Q: The target is the Cyclophilin TM1367-like domain-containing protein from unclassified Candidatus Omnitrophota.

Target sequence: MFNDTPIARAIFAKLPITSMAQRWGDEIYFDVPVKLANTKPTREVAVGDLAYWPDGPCLCIFFGKTPASKGNEPRPASAVTVVGRTHAAPSLLRAVAEGDTITLTQV

Starting minibinder: SRVEEVVRRTEEIIRRYERDETLDPVEKLDHMKAEPAELARELLSDEGELEEAIRVLEEERSRHGKIDRGVYSGAIHQAERLLEEIRRRRQ

A model of the two together, with the target as the first chain:
């Protein structure tokens, strides 16, 4: 799920992480206890991407259109660093409500 | 205090953008960040103030949604840069 970036390794080192989920269109984001530089900033993300947003700081899960999107592809509010991918079904992700508790664990 | 002034004026910036429904805050987020960053640069000058500002602003940021977090982060990241510079000069 996580890639081999320094940010991804830092997040992995903090697992398990329990946080409250927030929604921003078809994006779920939640606080992570990681304060690092945005080393590979991008505004281009794909459905299924996990990304670190330093302005949270939070981990973001993109699964569809956000308020920033110009078409149907996901777009972050500002630059993020992609740190991995999720294989969770989009229907599961769409069921996550604002304020739901999310726990990120290693498998 | 100067930290309280930075916090107060950052909140005013957020409320201004929230009231102005004609603005697209996503398109303007980088511009919205610049004002709190400039406030931090102008008003905060010593290590203690910068440490307190970061702590207070980070606490306040944690209570906000996506766009508002970006606005607070303008001041936070600027204060962090200034603090790092002060510490570097003392080494």
């Amino acid at each position: 799920m996580f890639n081999d970036t320094p940010i991804a390794r830092a997040i992995f080192a903090k697992l398990p992480i329990t946080s409250m989920a927030q929604r921003w269109g078809d994006e779920i984001y939640f606080d992570v206890p990681v304060k690092l530089a945005n080393t590979k900033p991008t505004r281009e993300v794909a459905v299924g991407d996990l990304a670190y947003w330093p302005d949270g700081p939070c981990l973001c899960i993109f699964f569809g259109k956000t308020p920033a999107s110009k078409g149907n592809e996901p777009r972050p509010a500002s630059a993020v660093t992609v740190v991995g991918r999720t294989h969770a079904a989009p229907s599961l992700l769409r069921a996550v409500a604002e304020g739901d508790t999310i726990t990120l664990t290693q498998v | 205090s100067r930290v309280e002034e930075v916090v107060r004026r950052t909140e005013e910036i957020i409320r201004r953008y929230e009231r102005d429904e004609t603005l697209d805050p996503v398109e303007k987020l980088d511009h919205m960040k610049a004002e709190p960053a400039e406030l931090a640069r102008e008003l905060l000058s010593d290590e203690g103030e910068l440490e307190e500002a970061i702590r207070v602003l980070e606490e306040e940021r944690s209570r906000h949604g996506k766009i508002d977090r970006g606005v607070y982060s303008g001041a936070i990241h600027q204060a962090e840069r200034l603090l790092e510079e002060i510490r570097r000069r003392r080494q």

A: All structures and binding outcomes here are computed predictions, not laboratory measurements.

Q: The first round swaps K66R in the binder's fourth helix. K66 lies against the target's W24, Y29, W53 and A77, forms a salt bridge with E27, and hydrogen-bonds to Y29 through its backbone. What happens?

A: Predicted binding is essentially unchanged, so the starting sequence remains the working design. R66 keeps those contacts, probably because both side chains offer a long stem to the aromatic rings and a positive tip to the acid. Elsewhere, binder H77 meets target P54, while binder R69 loses its hydrogen bond to target Q22.

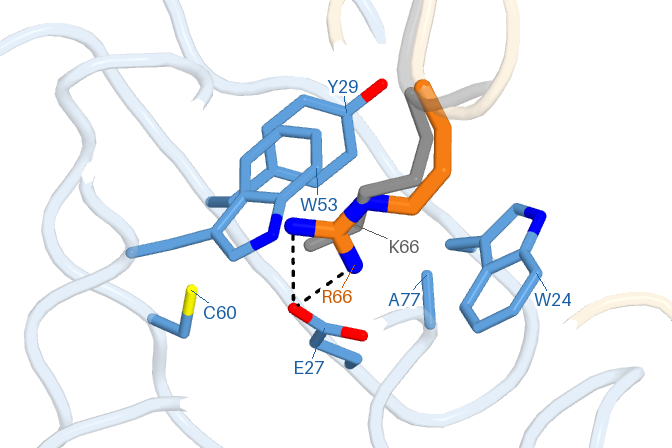
K66R near target W24, E27, Y29 and W53, with the old side chain gray, the new one orange and target residues blue. Each close-up shows one of several predicted models, with close polar atoms joined by dashes; some don't hold up in repeat predictions, and the text doesn't count them.

Q: What about V26A+G70K+S73R? V26, in helix 2, rests against the target's W24 and A68. In helix 4, G70 grazes target W53 and D55, and S73 touches D55 and hydrogen-bonds to its backbone.

A: Predicted binding is sharply reduced, and the binder has no reliable placement. Long side chains at 70 and 73 may crowd the target's D55 loop, though the smaller residue at 26 could also matter.

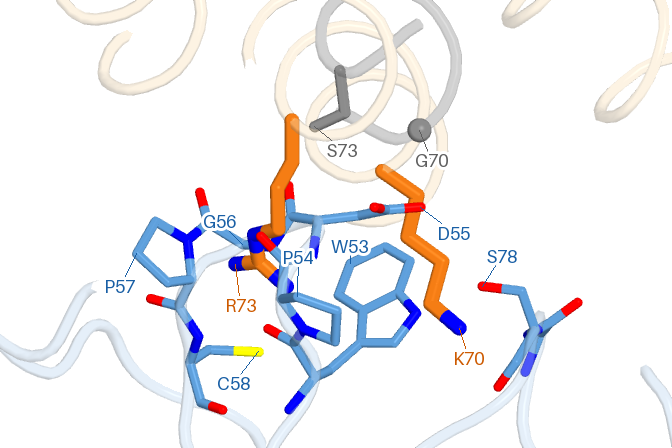
S73R and G70K overlaid on the earlier pose, near target W53, D55 and G56.

Q: Next is K66V+R69L+H77E, all in helix 4. K66 lies among the target's aromatics. R69 contacts target W53, pairs with D31, and hydrogen-bonds to Q22 and the G56 backbone. H77 brushes target P54 and D55.

A: By the model, this variant is far less likely to bind, and its position is uncertain. Valine and leucine cannot pair with target E27 and D31, and the added glutamate may repel D55.

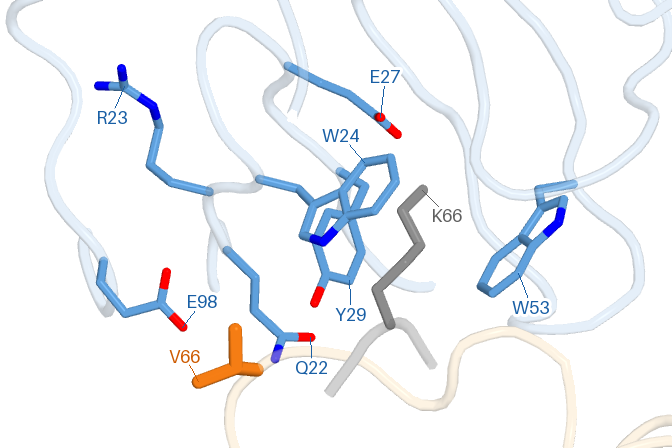
K66V overlaid on the earlier pose, near target W24, E27, Y29 and W53.

Q: And E4R? E4 sits in helix 1, with no lasting target contact.

A: The swap is predicted to be neutral and is not kept. R4 makes no lasting contact either, so the charge reversal is probably too remote to matter.

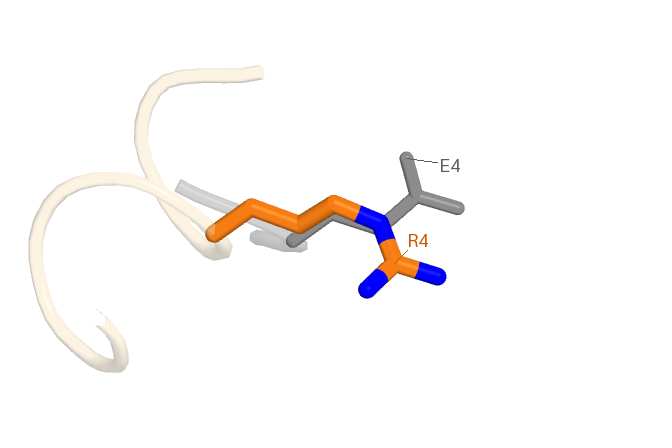
E4R, with no target residue close enough to draw.

Q: How does V26Y+K33E+R61N fare? V26 touches target W24 and A68. K33, also in helix 2, forms a salt bridge with target D55. R61, in helix 3, lies against target G56 and hydrogen-bonds to its backbone.

A: It is predicted to impair binding severely, leaving no trustworthy complex. Glutamate would face a like charge at D55, asparagine may fall short of G56, and tyrosine may be too bulky. Their effects cannot be separated.

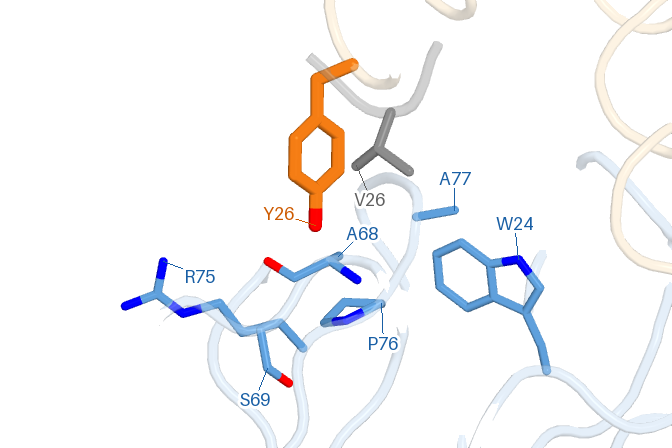
V26Y overlaid on the earlier pose, near target W24, A68 and R75.

Q: Now E58Q+R69N+S73R. E58, in helix 3, pairs with target K35, R69 pairs with target D31, and S73 sits against target D55.

A: Much weaker binding is predicted, with no dependable pose. Two charged partners become neutral, which plausibly costs their salt bridges, and arginine may again crowd position 73.

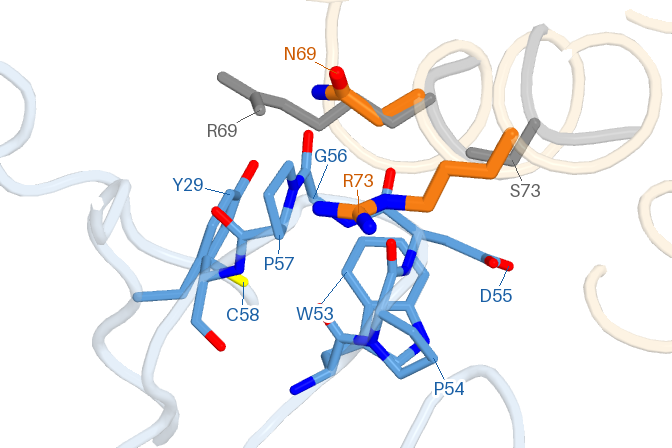
S73R and R69N overlaid on the earlier pose, near target Y29, W53 and D55.

Q: What of L29M+K66L+R69D? L29, in helix 2, lightly contacts target A77 and S78, while K66 and R69 pair with target E27 and D31.

A: The combination is predicted to be strongly deleterious, and the model cannot place it with confidence. Leucine could suit the aromatic rings but offers E27 no charge, and aspartate at 69 would likely repel D31.

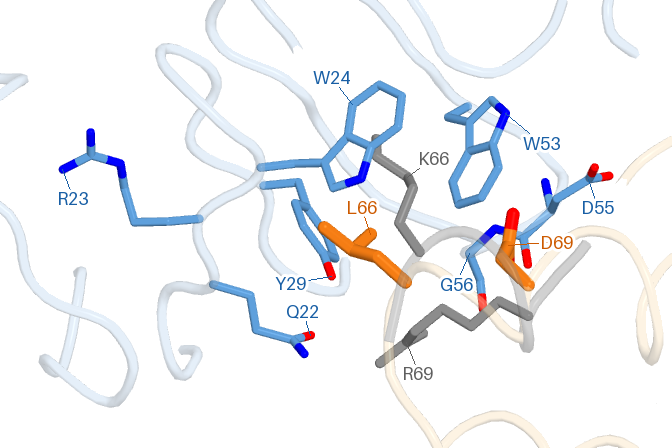
K66L and R69D overlaid on the earlier pose, near target W24, Y29 and W53.

Q: Then comes G65Y+K66F+I67M. G65, in the loop before helix 4, skims target Q22 and Y29. K66 meets the target's aromatics and E27, and I67 leans on target W24.

A: Predicted binding is reduced, and the arrangement is uncertain. Added rings may not compensate for the missing lysine charge, and replacing glycine could strain the turn into the helix.

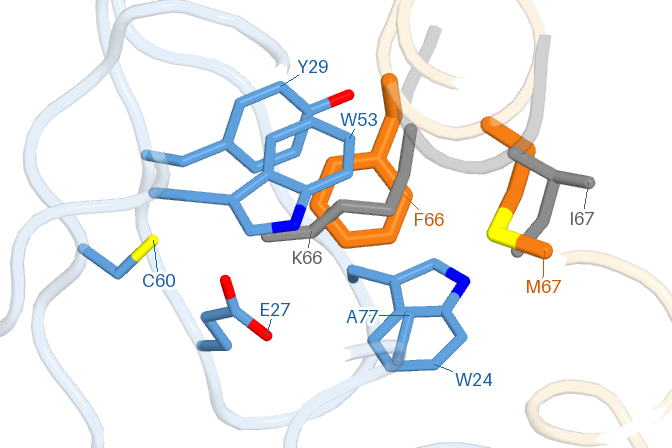
K66F and I67M near target W24, E27, Y29 and W53.

Q: What does H64D do? H64 is in that same binder loop and makes only faint contact with target Q22.

A: This swap alone greatly reduces predicted binding and leaves the pose unresolved. So slight a contact does not explain that. Aspartate might disturb the loop, or bring an unfavorable charge toward a target face bearing E27 and D31.

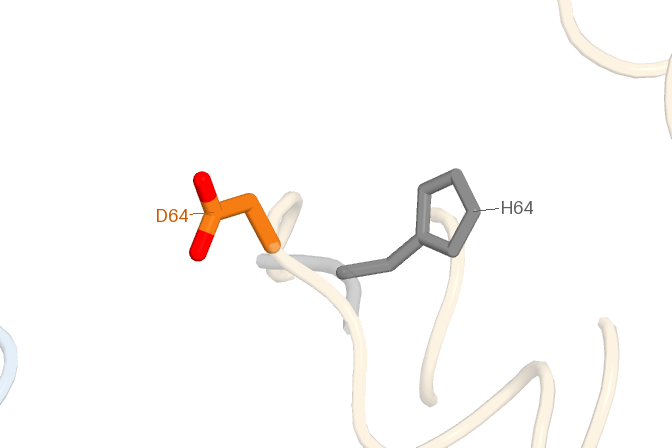
H64D overlaid on the earlier pose, with no target residue close enough to draw.

Q: How about L29V+E58D+R61I? L29 grazes target A77 and S78, E58 pairs with target K35, and R61 hydrogen-bonds to the target's G56 backbone.

A: The model makes binding far less likely and finds no convincing placement. Isoleucine's side chain cannot supply arginine's hydrogen bond, and the shorter residues at 29 and 58 may reach less well.

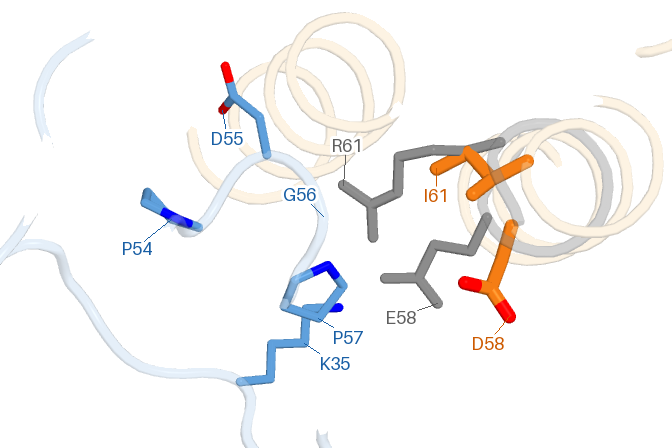
R61I and E58D overlaid on the earlier pose, near target K35, D55 and G56.

Q: Next, R69K. The arginine touches target W53, pairs with D31, and hydrogen-bonds to Q22 and the G56 backbone.

A: Predicted binding is improved, and this becomes the working design. K69 keeps the D31 salt bridge and lies against target Y29, W53 and C58, while binder R61 gains contact with target D55. Arginine's hydrogen bonds are gone, so the slimmer lysine probably benefits from a better fit among the nonpolar side chains.

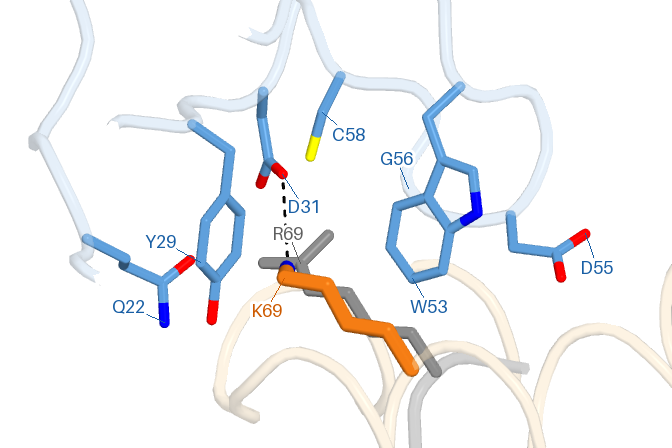
R69K near target Y29, D31, W53 and C58.

Q: What follows from P25I+L39A+I86R? P25, in helix 2, contacts target W24 and P67. Neither L39 in helix 2 nor I86 in helix 4 has a persistent target contact.

A: The variant is predicted to bind more tightly, and all three swaps are carried forward. I25 touches the same target residues, while A39 and R86 remain outside the interface. Binder I67 picks up contact with target W24, and binder R61 lets go of target D55. Isoleucine may cover the tryptophan better, but no swap can be credited individually.

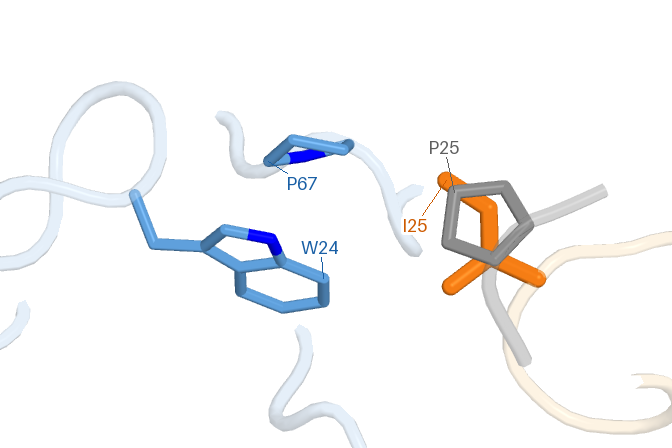
P25I near target W24 and P67.

Q: And E58D+S62Y+K66H? E58 pairs with target K35, its helix 3 neighbor S62 brushes target D31, and K66 bridges to target E27 amid the aromatics.

A: A large drop in binding is predicted. D58 still pairs with K35, and Y62 rests against D31. H66 retains the aromatic contacts but loses target A77, and makes a hydrogen bond to E27 in place of the salt bridge. Binder R61 regains target D55 but approaches the like-charged K35, while binder S73 and H77 lose contacts with D55. The mostly uncharged histidine and that repulsion are plausible causes.

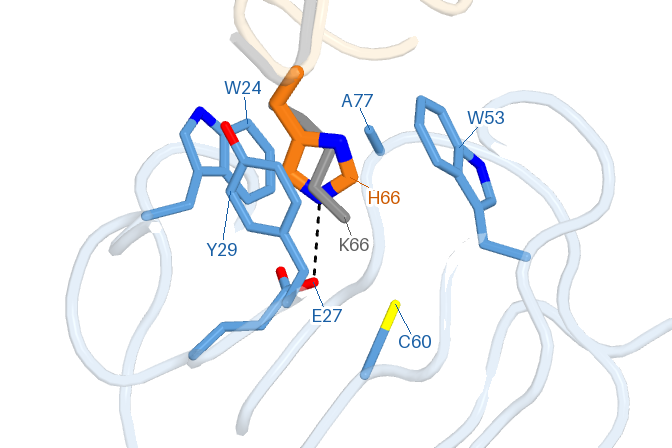
K66H near target W24, E27, Y29 and W53.

Q: Now P36A+E59R+H77R. P36 in helix 2 and E59 in helix 3 make no regular target contact, and H77 now lies against target D55.

A: Together they are predicted to be beneficial, and they enter the working design. R77 forms a salt bridge with D55, while A36 and R59 stay off the interface. Binder I25 gains contact with target A68, and binder S73 shifts its hydrogen bond from D55's backbone to its side chain. The new charge pair is a likely contributor, although losing proline might also steady helix 2.

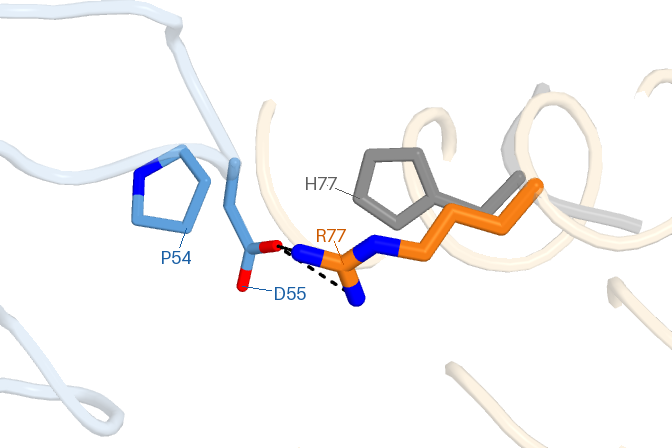
H77R near target P54 and D55.

Q: What happens with I25W+K33Q+K69V? I25 touches target W24 and A68, K33 pairs with target D55, and K69 pairs with target D31 beside Y29, W53 and C58.

A: Predicted binding falls steeply, with no credible pose. Neither glutamine nor valine can form the salt bridge it replaces, and tryptophan may overfill the space at 25.

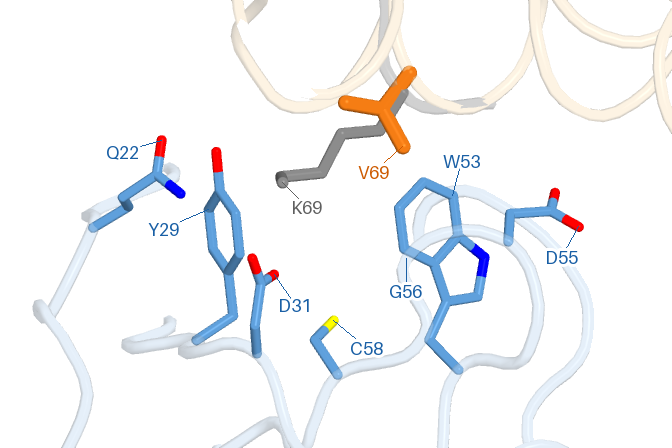
K69V overlaid on the earlier pose, near target Y29, D31, W53 and C58.

Q: What about I25V+V26P+K69R? I25 rests on target W24 and A68, V26 now only skims target R43, A68 and R75 to A77, and K69 contacts target Y29, D31, W53 and C58.

A: This variant is predicted to bind much more weakly. V25 keeps isoleucine's contacts, and P26 meets A68 and R75. R69 recovers its original contacts but gives up Y29 and C58. Binder D24 switches from target K70 to R75, binder H64 loses a backbone hydrogen bond to target Q22, and binder S73 returns to the target's D55 backbone. Arginine already compared poorly with lysine at 69, and proline may also distort helix 2.

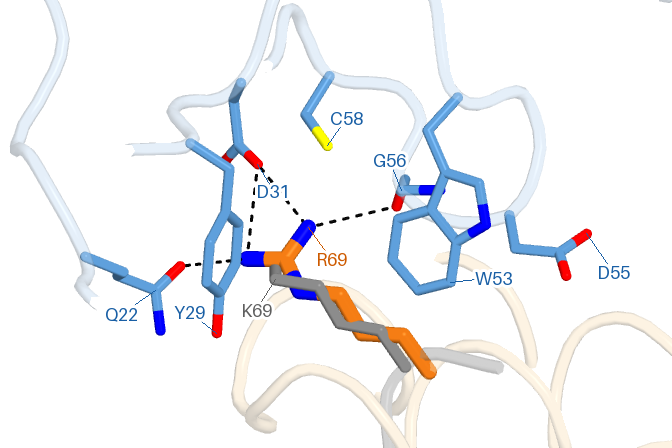
K69R near target Q22, Y29, D31 and W53.

Q: And V26L+K33V+R61L? V26 lightly contacts the target around A68, K33 pairs with target D55, and R61 hydrogen-bonds to the target's G56 backbone.

A: These swaps are predicted to impair binding heavily, and no placement is dependable. Nonpolar side chains at 33 and 61 probably leave the target's polar loop without partners it had before.

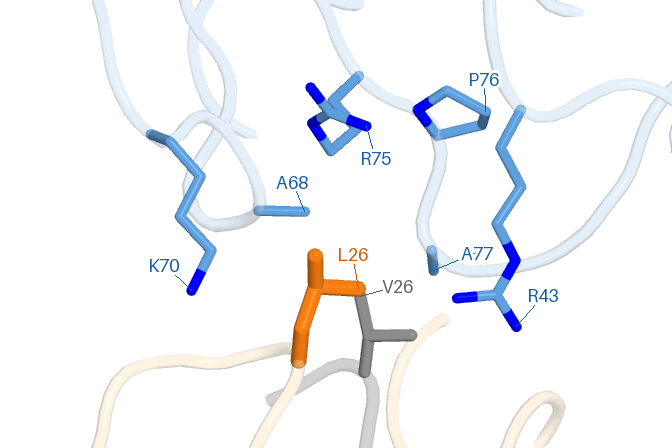
V26L overlaid on the earlier pose, near target R43, A68 and R75.

Q: Which design comes out best overall?

A: The one carrying P25I+P36A+L39A+E59R+R69K+H77R+I86R. Its predicted binding is greatly improved over the start, and its interface is modelled with confidence.

Final sequence: SRVEEVVRRTEEIIRRYERDETLDIVEKLDHMKAEAAEAARELLSDEGELEEAIRVLERERSRHGKIDKGVYSGAIRQAERLLEERRRRRQ

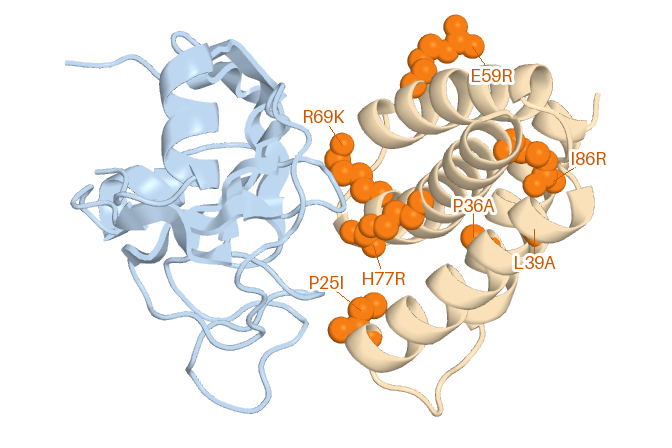
The final complex, with the target pale blue, the binder pale orange and side chains that differ from the start as orange spheres.

Q: What does this target want from a binder?

A: The predictions favor long, positive side chains at binder positions 66 and 69, lying along the target's W24, Y29 and W53 and ending at E27 and D31. Lysine and arginine both serve at 66, while lysine is preferred at 69. Isoleucines at binder 25 and 67 add nonpolar cover for W24.

Around the target's D55 and G56, the favored design uses positive residues at binder 33, 61 and 77, with a small serine at 73. At the edges, binder D24 and D30 pair with target K70 and R43, and binder E58 and E80 with target K35. Most of these preferences rest on modelled contacts and combined swaps, so they are less certain.

The predictions argue against aspartate at binder 64, which is strongly deleterious by itself. With less certainty, they also disfavor removing the positive charge at 33, 61, 66 or 69, or putting long side chains at 70 and 73.